# A minibinder against a Flavobacterium AraC-like protein, swap by swap

The target was an AraC-like DNA-binding protein from Flavobacterium: MFKQKFDAHMKKSQVPTVAIKTIKKGIPDINEDTVALLLKQLEKFERDKKFLKKDVTLGTLSNAFGCNSKYLSQIIYHYREKNFTKYINDLKVDYIVSLLKTDKMLRNYTNTALAEEAGFSSTQRFTNAFRSNTEMPPTFFIEELKKVPS

The starting design was a 66-residue minibinder: QLTVDDLSQEEYQRRFRAWAKYNYGDDYEGGPPPVDPDDINLDDYSDSALDRFEAYVDALLAAEAQ

Computed backbone of the complex, before any changes:
Amino acid sequence: MFKQKFDAHMKKSQVPTVAIKTIKKGIPDINEDTVALLLKQLEKFERDKKFLKKDVTLGTLSNAFGCNSKYLSQIIYHYREKNFTKYINDLKVDYIVSLLKTDKMLRNYTNTALAEEAGFSSTQRFTNAFRSNTEMPPTFFIEELKKVPS
Amino acid sequence: QLTVDDLSQEEYQRRFRAWAKYNYGDDYEGGPPPVDPDDINLDDYSDSALDRFEAYVDALLAAEAQ
């Protein structure tokens, strides 16, 4: 049930957020120097939290990186093992989960306010992404967090 | 005015799955479509596809309230 999933989630918070270099060979049909450059841009995008912007799409991001969207999609699929929508949603959820763990005021936010804080276009997309990431609804996660000694 | 955010999660998912059966074009980012329609996931769709879905449902909800 959700309680077991919450406990498991709190344990895996020790999982490194650093892209442990899964030493994967380059992507066929993409020059190694191009892959290296796009990975560097992707890592910067992640560090700078630019995924919180509501205008982030595969198209806008690939334009910002100066590459075609197929290359960017392939990079994300190969090195993050996710399609673009799942990749962005997980970054947003990981961000808001991190804030919920450290900011007790945020725990009093409605799902609508949390969705806005995490950069989601609708509350329904937020709650779906949150469940997809954590395997529990935001309300349950927050109530369990309130039980954890700070 | 009622919007998608006024729906229960179950009702949102039901409407999404009904819509998705007819809207799996260029904006579908998942692998092969799932055999069970209950396995269709929002994460397999682009934000632009979901914007269109939510606009469609918002319009239906507005008409139903008339």

The site centered on target residues S121 to S132, a mostly helical stretch that presented T123, Q124, R125 and N128 to the binder. A second patch ran from target N83 to N89. Binder loops reached both patches, while binder helix 1 lay against target Q124, N128 and R131, and helix 2 faced target R125.

All structures and binding outcomes here were computer predictions rather than measurements. Each mutant was made from the running best, initially the starting design, and compared with it. Residues belong to the binder unless marked as the target's.

## The loops and their neighbors along the target helix

The first mutant combined V to T at position 4, Q to S at position 9 and L to E at position 42. It was predicted to bind far more weakly than the running best. V4 had hydrogen-bonded through its backbone to target Q124, Q9 had bonded to and rested against target R131, and L42 had leaned on target N128. The model could not place the mutant reliably, so its contacts were unknown. Serine may have been too short to reach the arginine, or glutamate a poor substitute for a nonpolar surface.

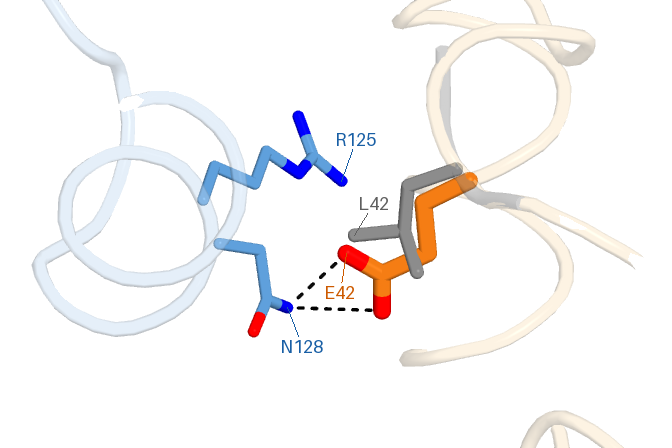
L to E at position 42 near target R125 and N128, with the old side chain gray, the new one orange and target residues blue. Each close-up shows one of several predicted models, with close polar atoms joined by dashes; only those that persist from model to model count as bonds in the text.

Next came L to A at position 42, Y to F at position 45 and L to A at position 50. Together they appeared highly detrimental to predicted binding. The leucines had rested against target N128 and R125, respectively, and the Y45 backbone had bonded to target T85. No dependable complex emerged afterward. Alanine removes much of leucine's packing surface and phenylalanine lacks tyrosine's hydroxyl, but these losses could not be separated here.

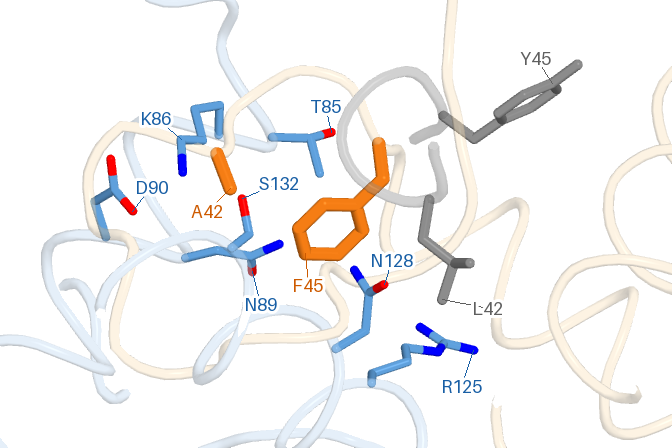
L to A at position 42 and Y to F at position 45, overlaid on the earlier pose near target T85, K86 and N128.

For V to W at position 4, D to Y at position 5 and S to H at position 46, the model expected binding to fall sharply. D5 had hydrogen-bonded to target T123 and to the backbone of target T123 and Q124. V4 had bonded alongside it, while S46 only grazed target T85. The mutant's placement was uncertain. Aspartate suits the exposed backbone amides at the start of a helix, and two bulky rings may have disrupted that fit.

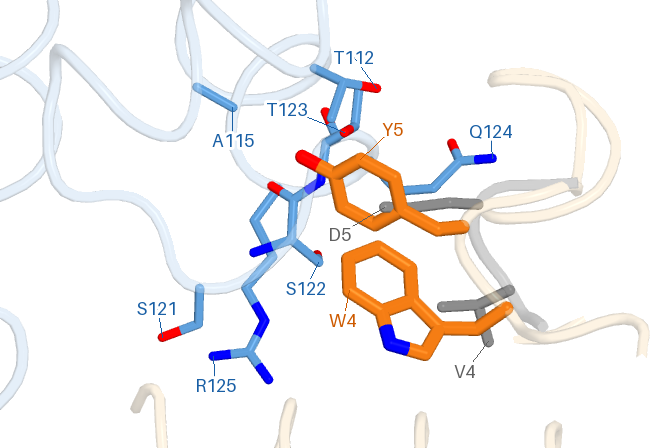
D to Y at position 5 and V to W at position 4, overlaid on the earlier pose near target S122, T123 and Q124.

The mutant with L to T at position 7, E to H at position 29 and D to N at position 43 was predicted to bind far more weakly. The L7 backbone had bonded to target Q124, and E29 to target T85. D43 had formed a salt bridge with target K86 and hydrogen bonds with target N83, N89 and S132. Removing two negative charges near that lysine may have hurt, though there was no trustworthy new pose to inspect.

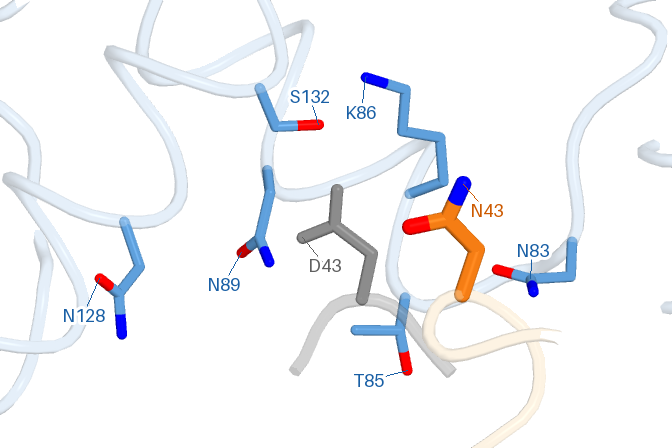
D to N at position 43, with target N83, K86, N89 and S132.

## Helix 2 and the loop leading into it

D to Q at position 47 appeared beneficial to predicted binding, and this mutant became the running best. The aspartate's salt bridge to target R125 gave way to a hydrogen bond from the Q47 backbone. Elsewhere, E54 gained packing against that arginine and D5 against target S122. Since D51 and E54 already paired with the arginine, another acid may have been redundant, and a neutral residue may have let the helix settle better.

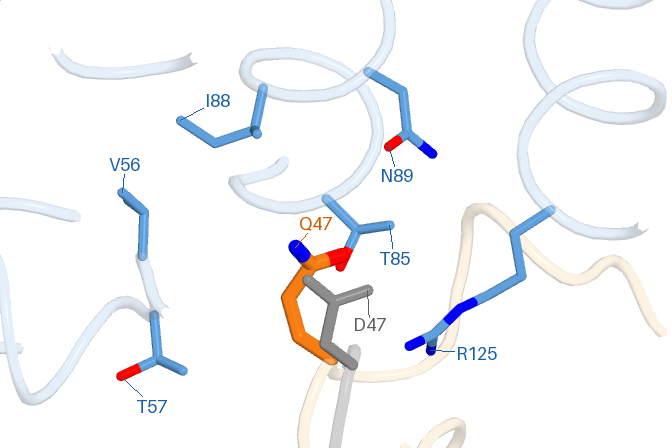
D to Q at position 47, with target V56, T57, T85 and R125.

With Y to Q at position 12, D to N at position 43 and S to T at position 46, binding was expected to drop steeply. In the running best, Y12 lay against target Q124, D43 bonded to target N83 and S132, and S46 brushed target T85. The mutant had no convincing placement. Losing the ring or the charge could have been responsible, but the asparagine was again accompanied by other swaps.

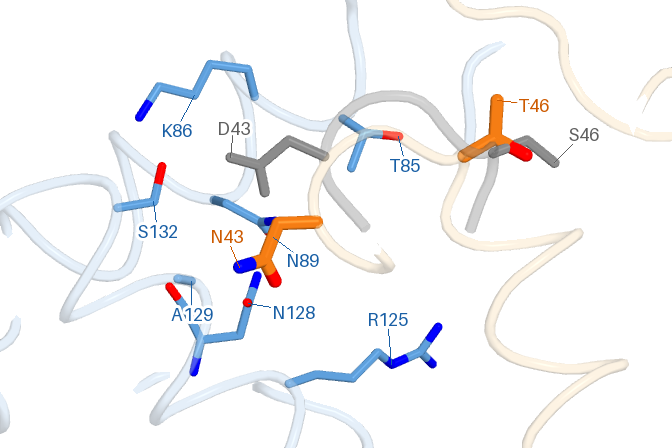
D to N at position 43 and S to T at position 46, overlaid on the earlier pose near target T85, K86 and S132.

The mutant carrying P to L at position 33, N to S at position 41 and D to N at position 44 was predicted to bind more strongly, and all three swaps were carried forward. Of the old residues, only D44 had even brushed the target, at target N83, and none of the new ones made a lasting contact. Q47, however, gained a further hydrogen bond to target R125. A change in loop shape was plausible, but the contacts did not identify a cause.

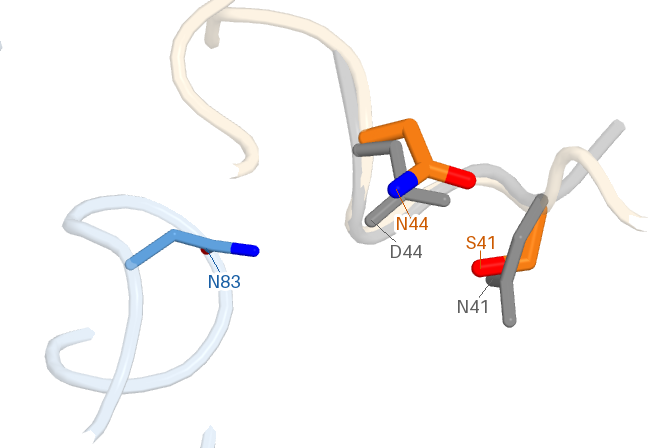
D to N at position 44 and N to S at position 41, with target N83.

D to N at position 5, L to F at position 7 and Q to E at position 47 together looked very damaging to modelled binding. D5 and L7 had held target S122 to Q124, and Q47 had bonded to target R125. The model found no reliable arrangement for the mutant. Asparagine removed the charge at the start of the target helix, and glutamate restored one where a neutral residue had been favored. Either change, or the larger ring, could have mattered.

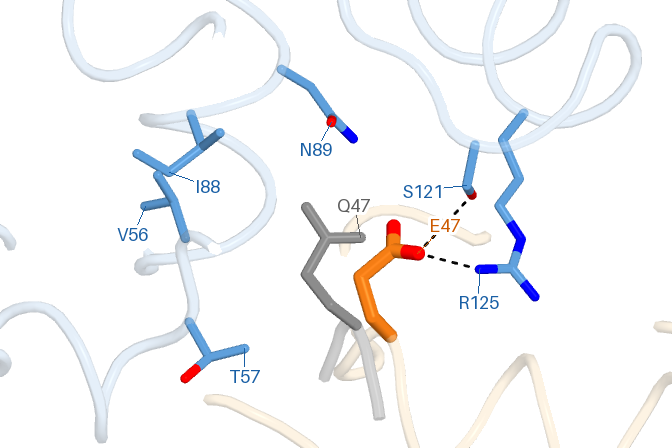
Q to E at position 47, with target V56, T57, S121 and R125.

For E to D at position 54, the model expected binding to fall. E54 had hydrogen-bonded to target S122, lain against target R125 and formed a salt bridge with it. D54 kept only the salt bridge. Aspartate has the same charge but is one carbon shorter, which suggested that reach mattered here.

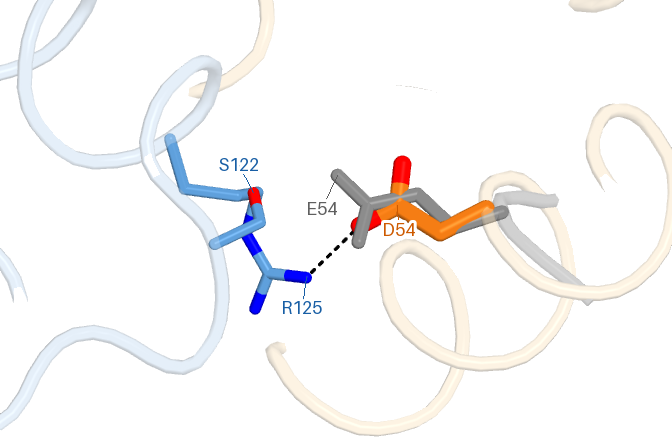
E to D at position 54, with target S122 and R125.

The mutant with only L to A at position 50 was predicted to bind more weakly than the running best. Alanine still touched target R125, as leucine had, and D43 regained its salt bridge to target K86. The contacts alone therefore did not explain the decline. Leucine may simply have covered more of the arginine's long side chain.

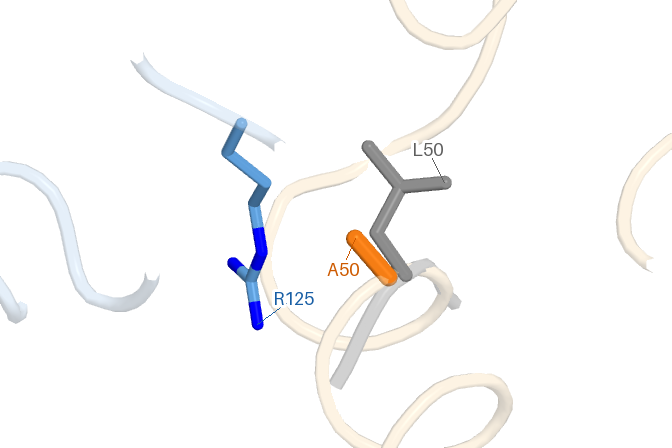
L to A at position 50, with target R125.

## Helix 1 and the long central loop

Y to V at position 12 appeared strongly detrimental to predicted binding. Y12 had rested against target Q124, and with valine the binder could no longer be placed with confidence. Because this swap came alone, it showed how much could depend on one packing residue. The broad ring probably offered the glutamine a surface that short, branched valine could not, and it may also have supported the binder's fold.

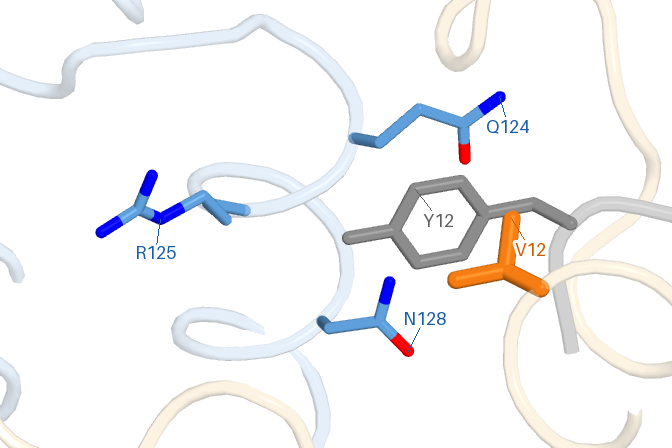
Y to V at position 12, overlaid on the earlier pose near target Q124, R125 and N128.

For V to H at position 4, Y to Q at position 12 and E to K at position 29, the model expected a large fall in binding. V4 and Y12 had both engaged target Q124, while E29 by now only skimmed target L58 and N83 to T85. No credible pose remained. Loss of the ring fitted the previous result, although the histidine and the charge reversal could also have contributed.

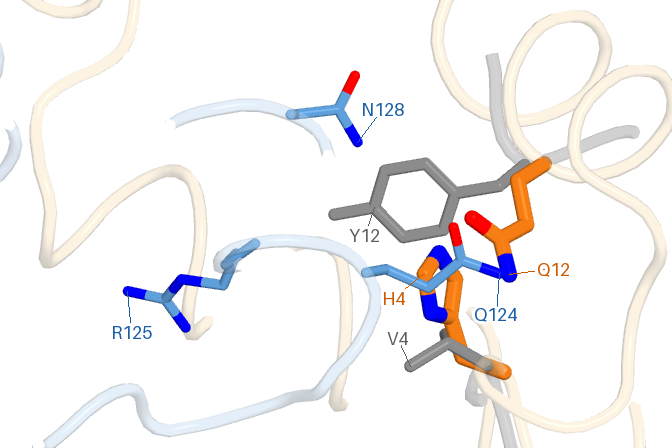
Y to Q at position 12 and V to H at position 4, overlaid on the earlier pose near target Q124, R125 and N128.

The mutant with S to T at position 8, Y to E at position 22 and Y to R at position 24 was predicted to bind more strongly, and it became the running best. Position 8 grazed target Q124 before and after, and the other two positions had no persistent target contact in either design. The gains came nearby, where Y28 settled against target K70 and S73, and E29 bonded to the backbone of target L58. The swaps may have repositioned the central loop, but none could be credited individually.

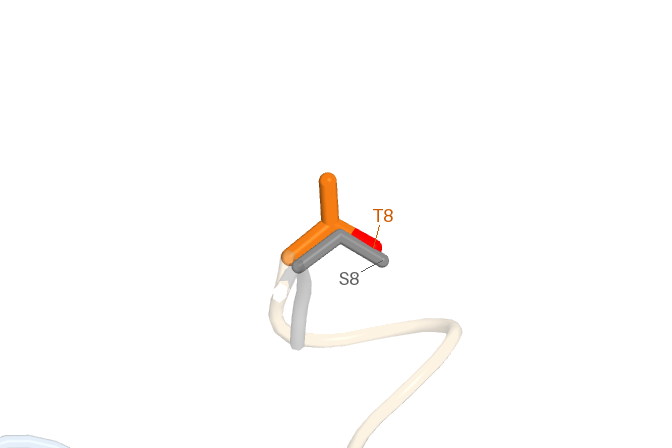
S to T at position 8, with no target residue near enough to be drawn.

D to P at position 36 looked severely harmful to computed binding. D36 had made no steady contact with the target, yet the mutant lacked a reliable pose, so direct contacts offered no explanation. Proline restricts the backbone and removes its amide hydrogen, which may have distorted the loop carrying Y28, E29 and D43.

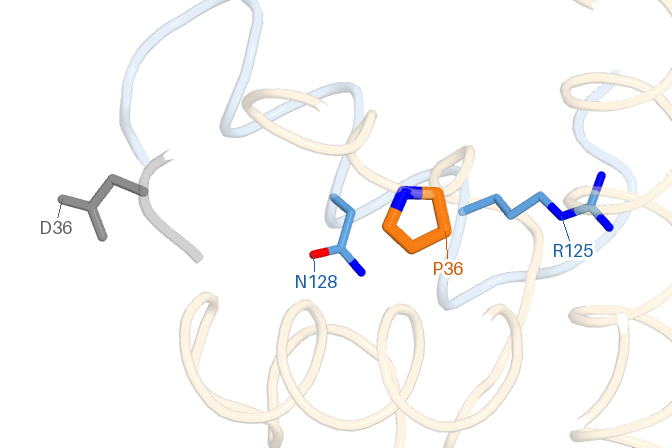
D to P at position 36, overlaid on the earlier pose near target R125 and N128.

## Around target T123 and Q124

For D to W at position 5, the model expected binding to fall a long way. D5 had nestled against target S122 and T123 while hydrogen-bonding to target T123 and Q124. With tryptophan, no confident complex formed. This isolated swap supported the idea that the start of the target helix favored a small hydrogen-bond acceptor over a large ring.

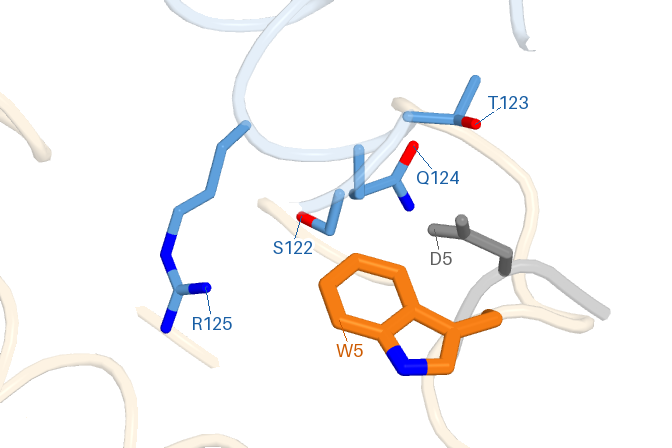
D to W at position 5, with target S122, T123 and Q124.

The mutant combining V to H at position 4, Q to E at position 9 and Y to T at position 12 was predicted to bind far more weakly. Q9 had been only lightly touching target Q124, N128 and R131, whereas V4 bonded to target Q124 and Y12 lay against it. The new contacts could not be determined. Losing tyrosine was the likeliest cause, given the result with similarly shaped valine, but it was not isolated here.

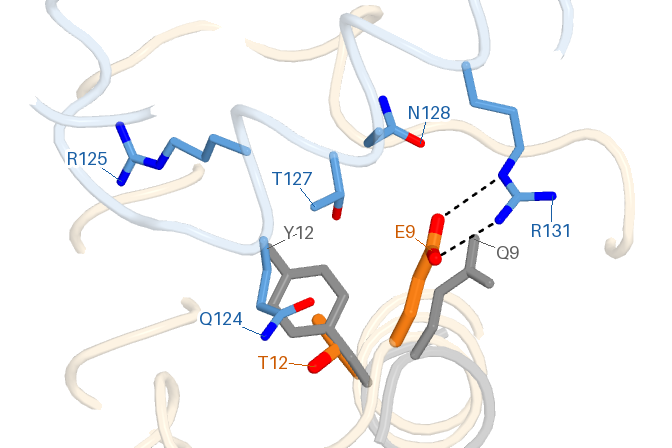
Q to E at position 9 and Y to T at position 12, with target Q124, N128 and R131.

D to E at position 5, Q to D at position 9 and D to Q at position 43 together appeared highly detrimental to predicted binding. E5 kept none of the aspartate's steady contacts, and D9 merely brushed target Q124. Q43 retained the backbone bond to target N83 but exchanged contacts with target K86 and S132 for a bond to target N89. Q13 also lost target N128, and Y28 lost target K70 and S73. The contacts suggested that charge alone was insufficient at position 5, though any of the swaps could have shifted the binder.

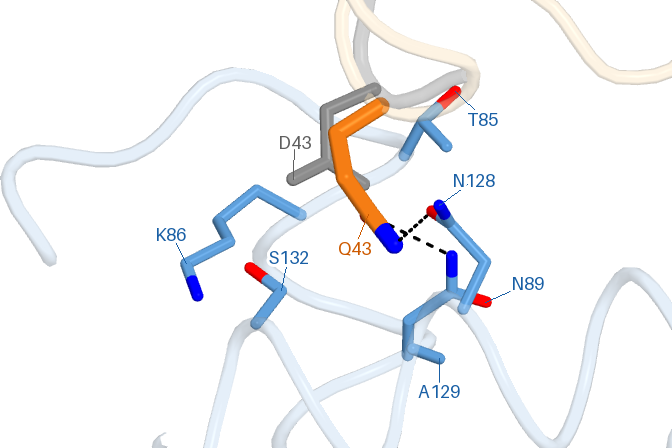
D to Q at position 43, with target K86, N89 and S132.

## The whole interface

The best design overall was the mutant that added the swaps at positions 8, 22 and 24: QLTVDDLTQEEYQRRFRAWAKENRGDDYEGGPLPVDPDDISLDNYSQSALDRFEAYVDALLAAEAQ

It carried T8, E22, R24, L33, S41, N44 and Q47 in place of the starting residues. It was predicted to bind far better than the start, with a confidently modelled interface.

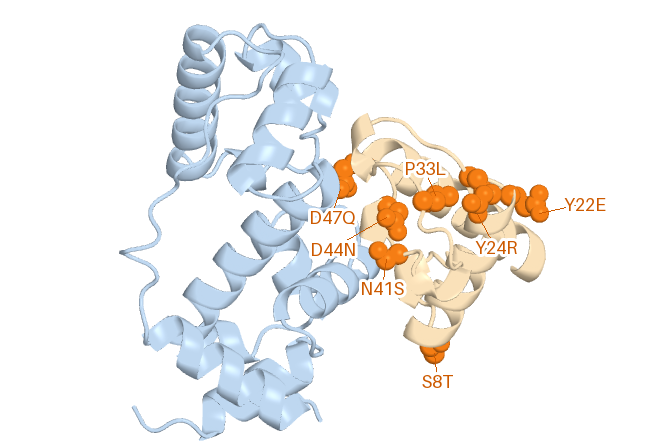
The final complex, with the target pale blue, the binder pale orange and side chains that differ from the start as orange spheres.

The predictions favored a short aspartate at position 5, against target S122 to Q124, and a broad tyrosine ring at position 12, against target Q124. Around target R125, they favored neutral glutamine at 47, leucine over alanine at 50, and glutamate's reach at 54, alongside an untested salt bridge from D51.

Q13 and L42 met target N128, D43 linked target N83, K86 and S132, and Y28 and E29 extended the interface to target L58, K70, S73 and F84. These side chains were never tested singly. Positions 4, 7, 30 and 45 contributed backbone hydrogen bonds, so loop shape probably mattered as well.

The predictions argued against bulk at position 5, loss of the ring at 12, proline at 36, an acid at 47 and shorter side chains at 50 or 54. They favored keeping the close-fitting contacts intact while adjusting the residues around them, since Q47 was the only retained swap that made a steady contact with the target.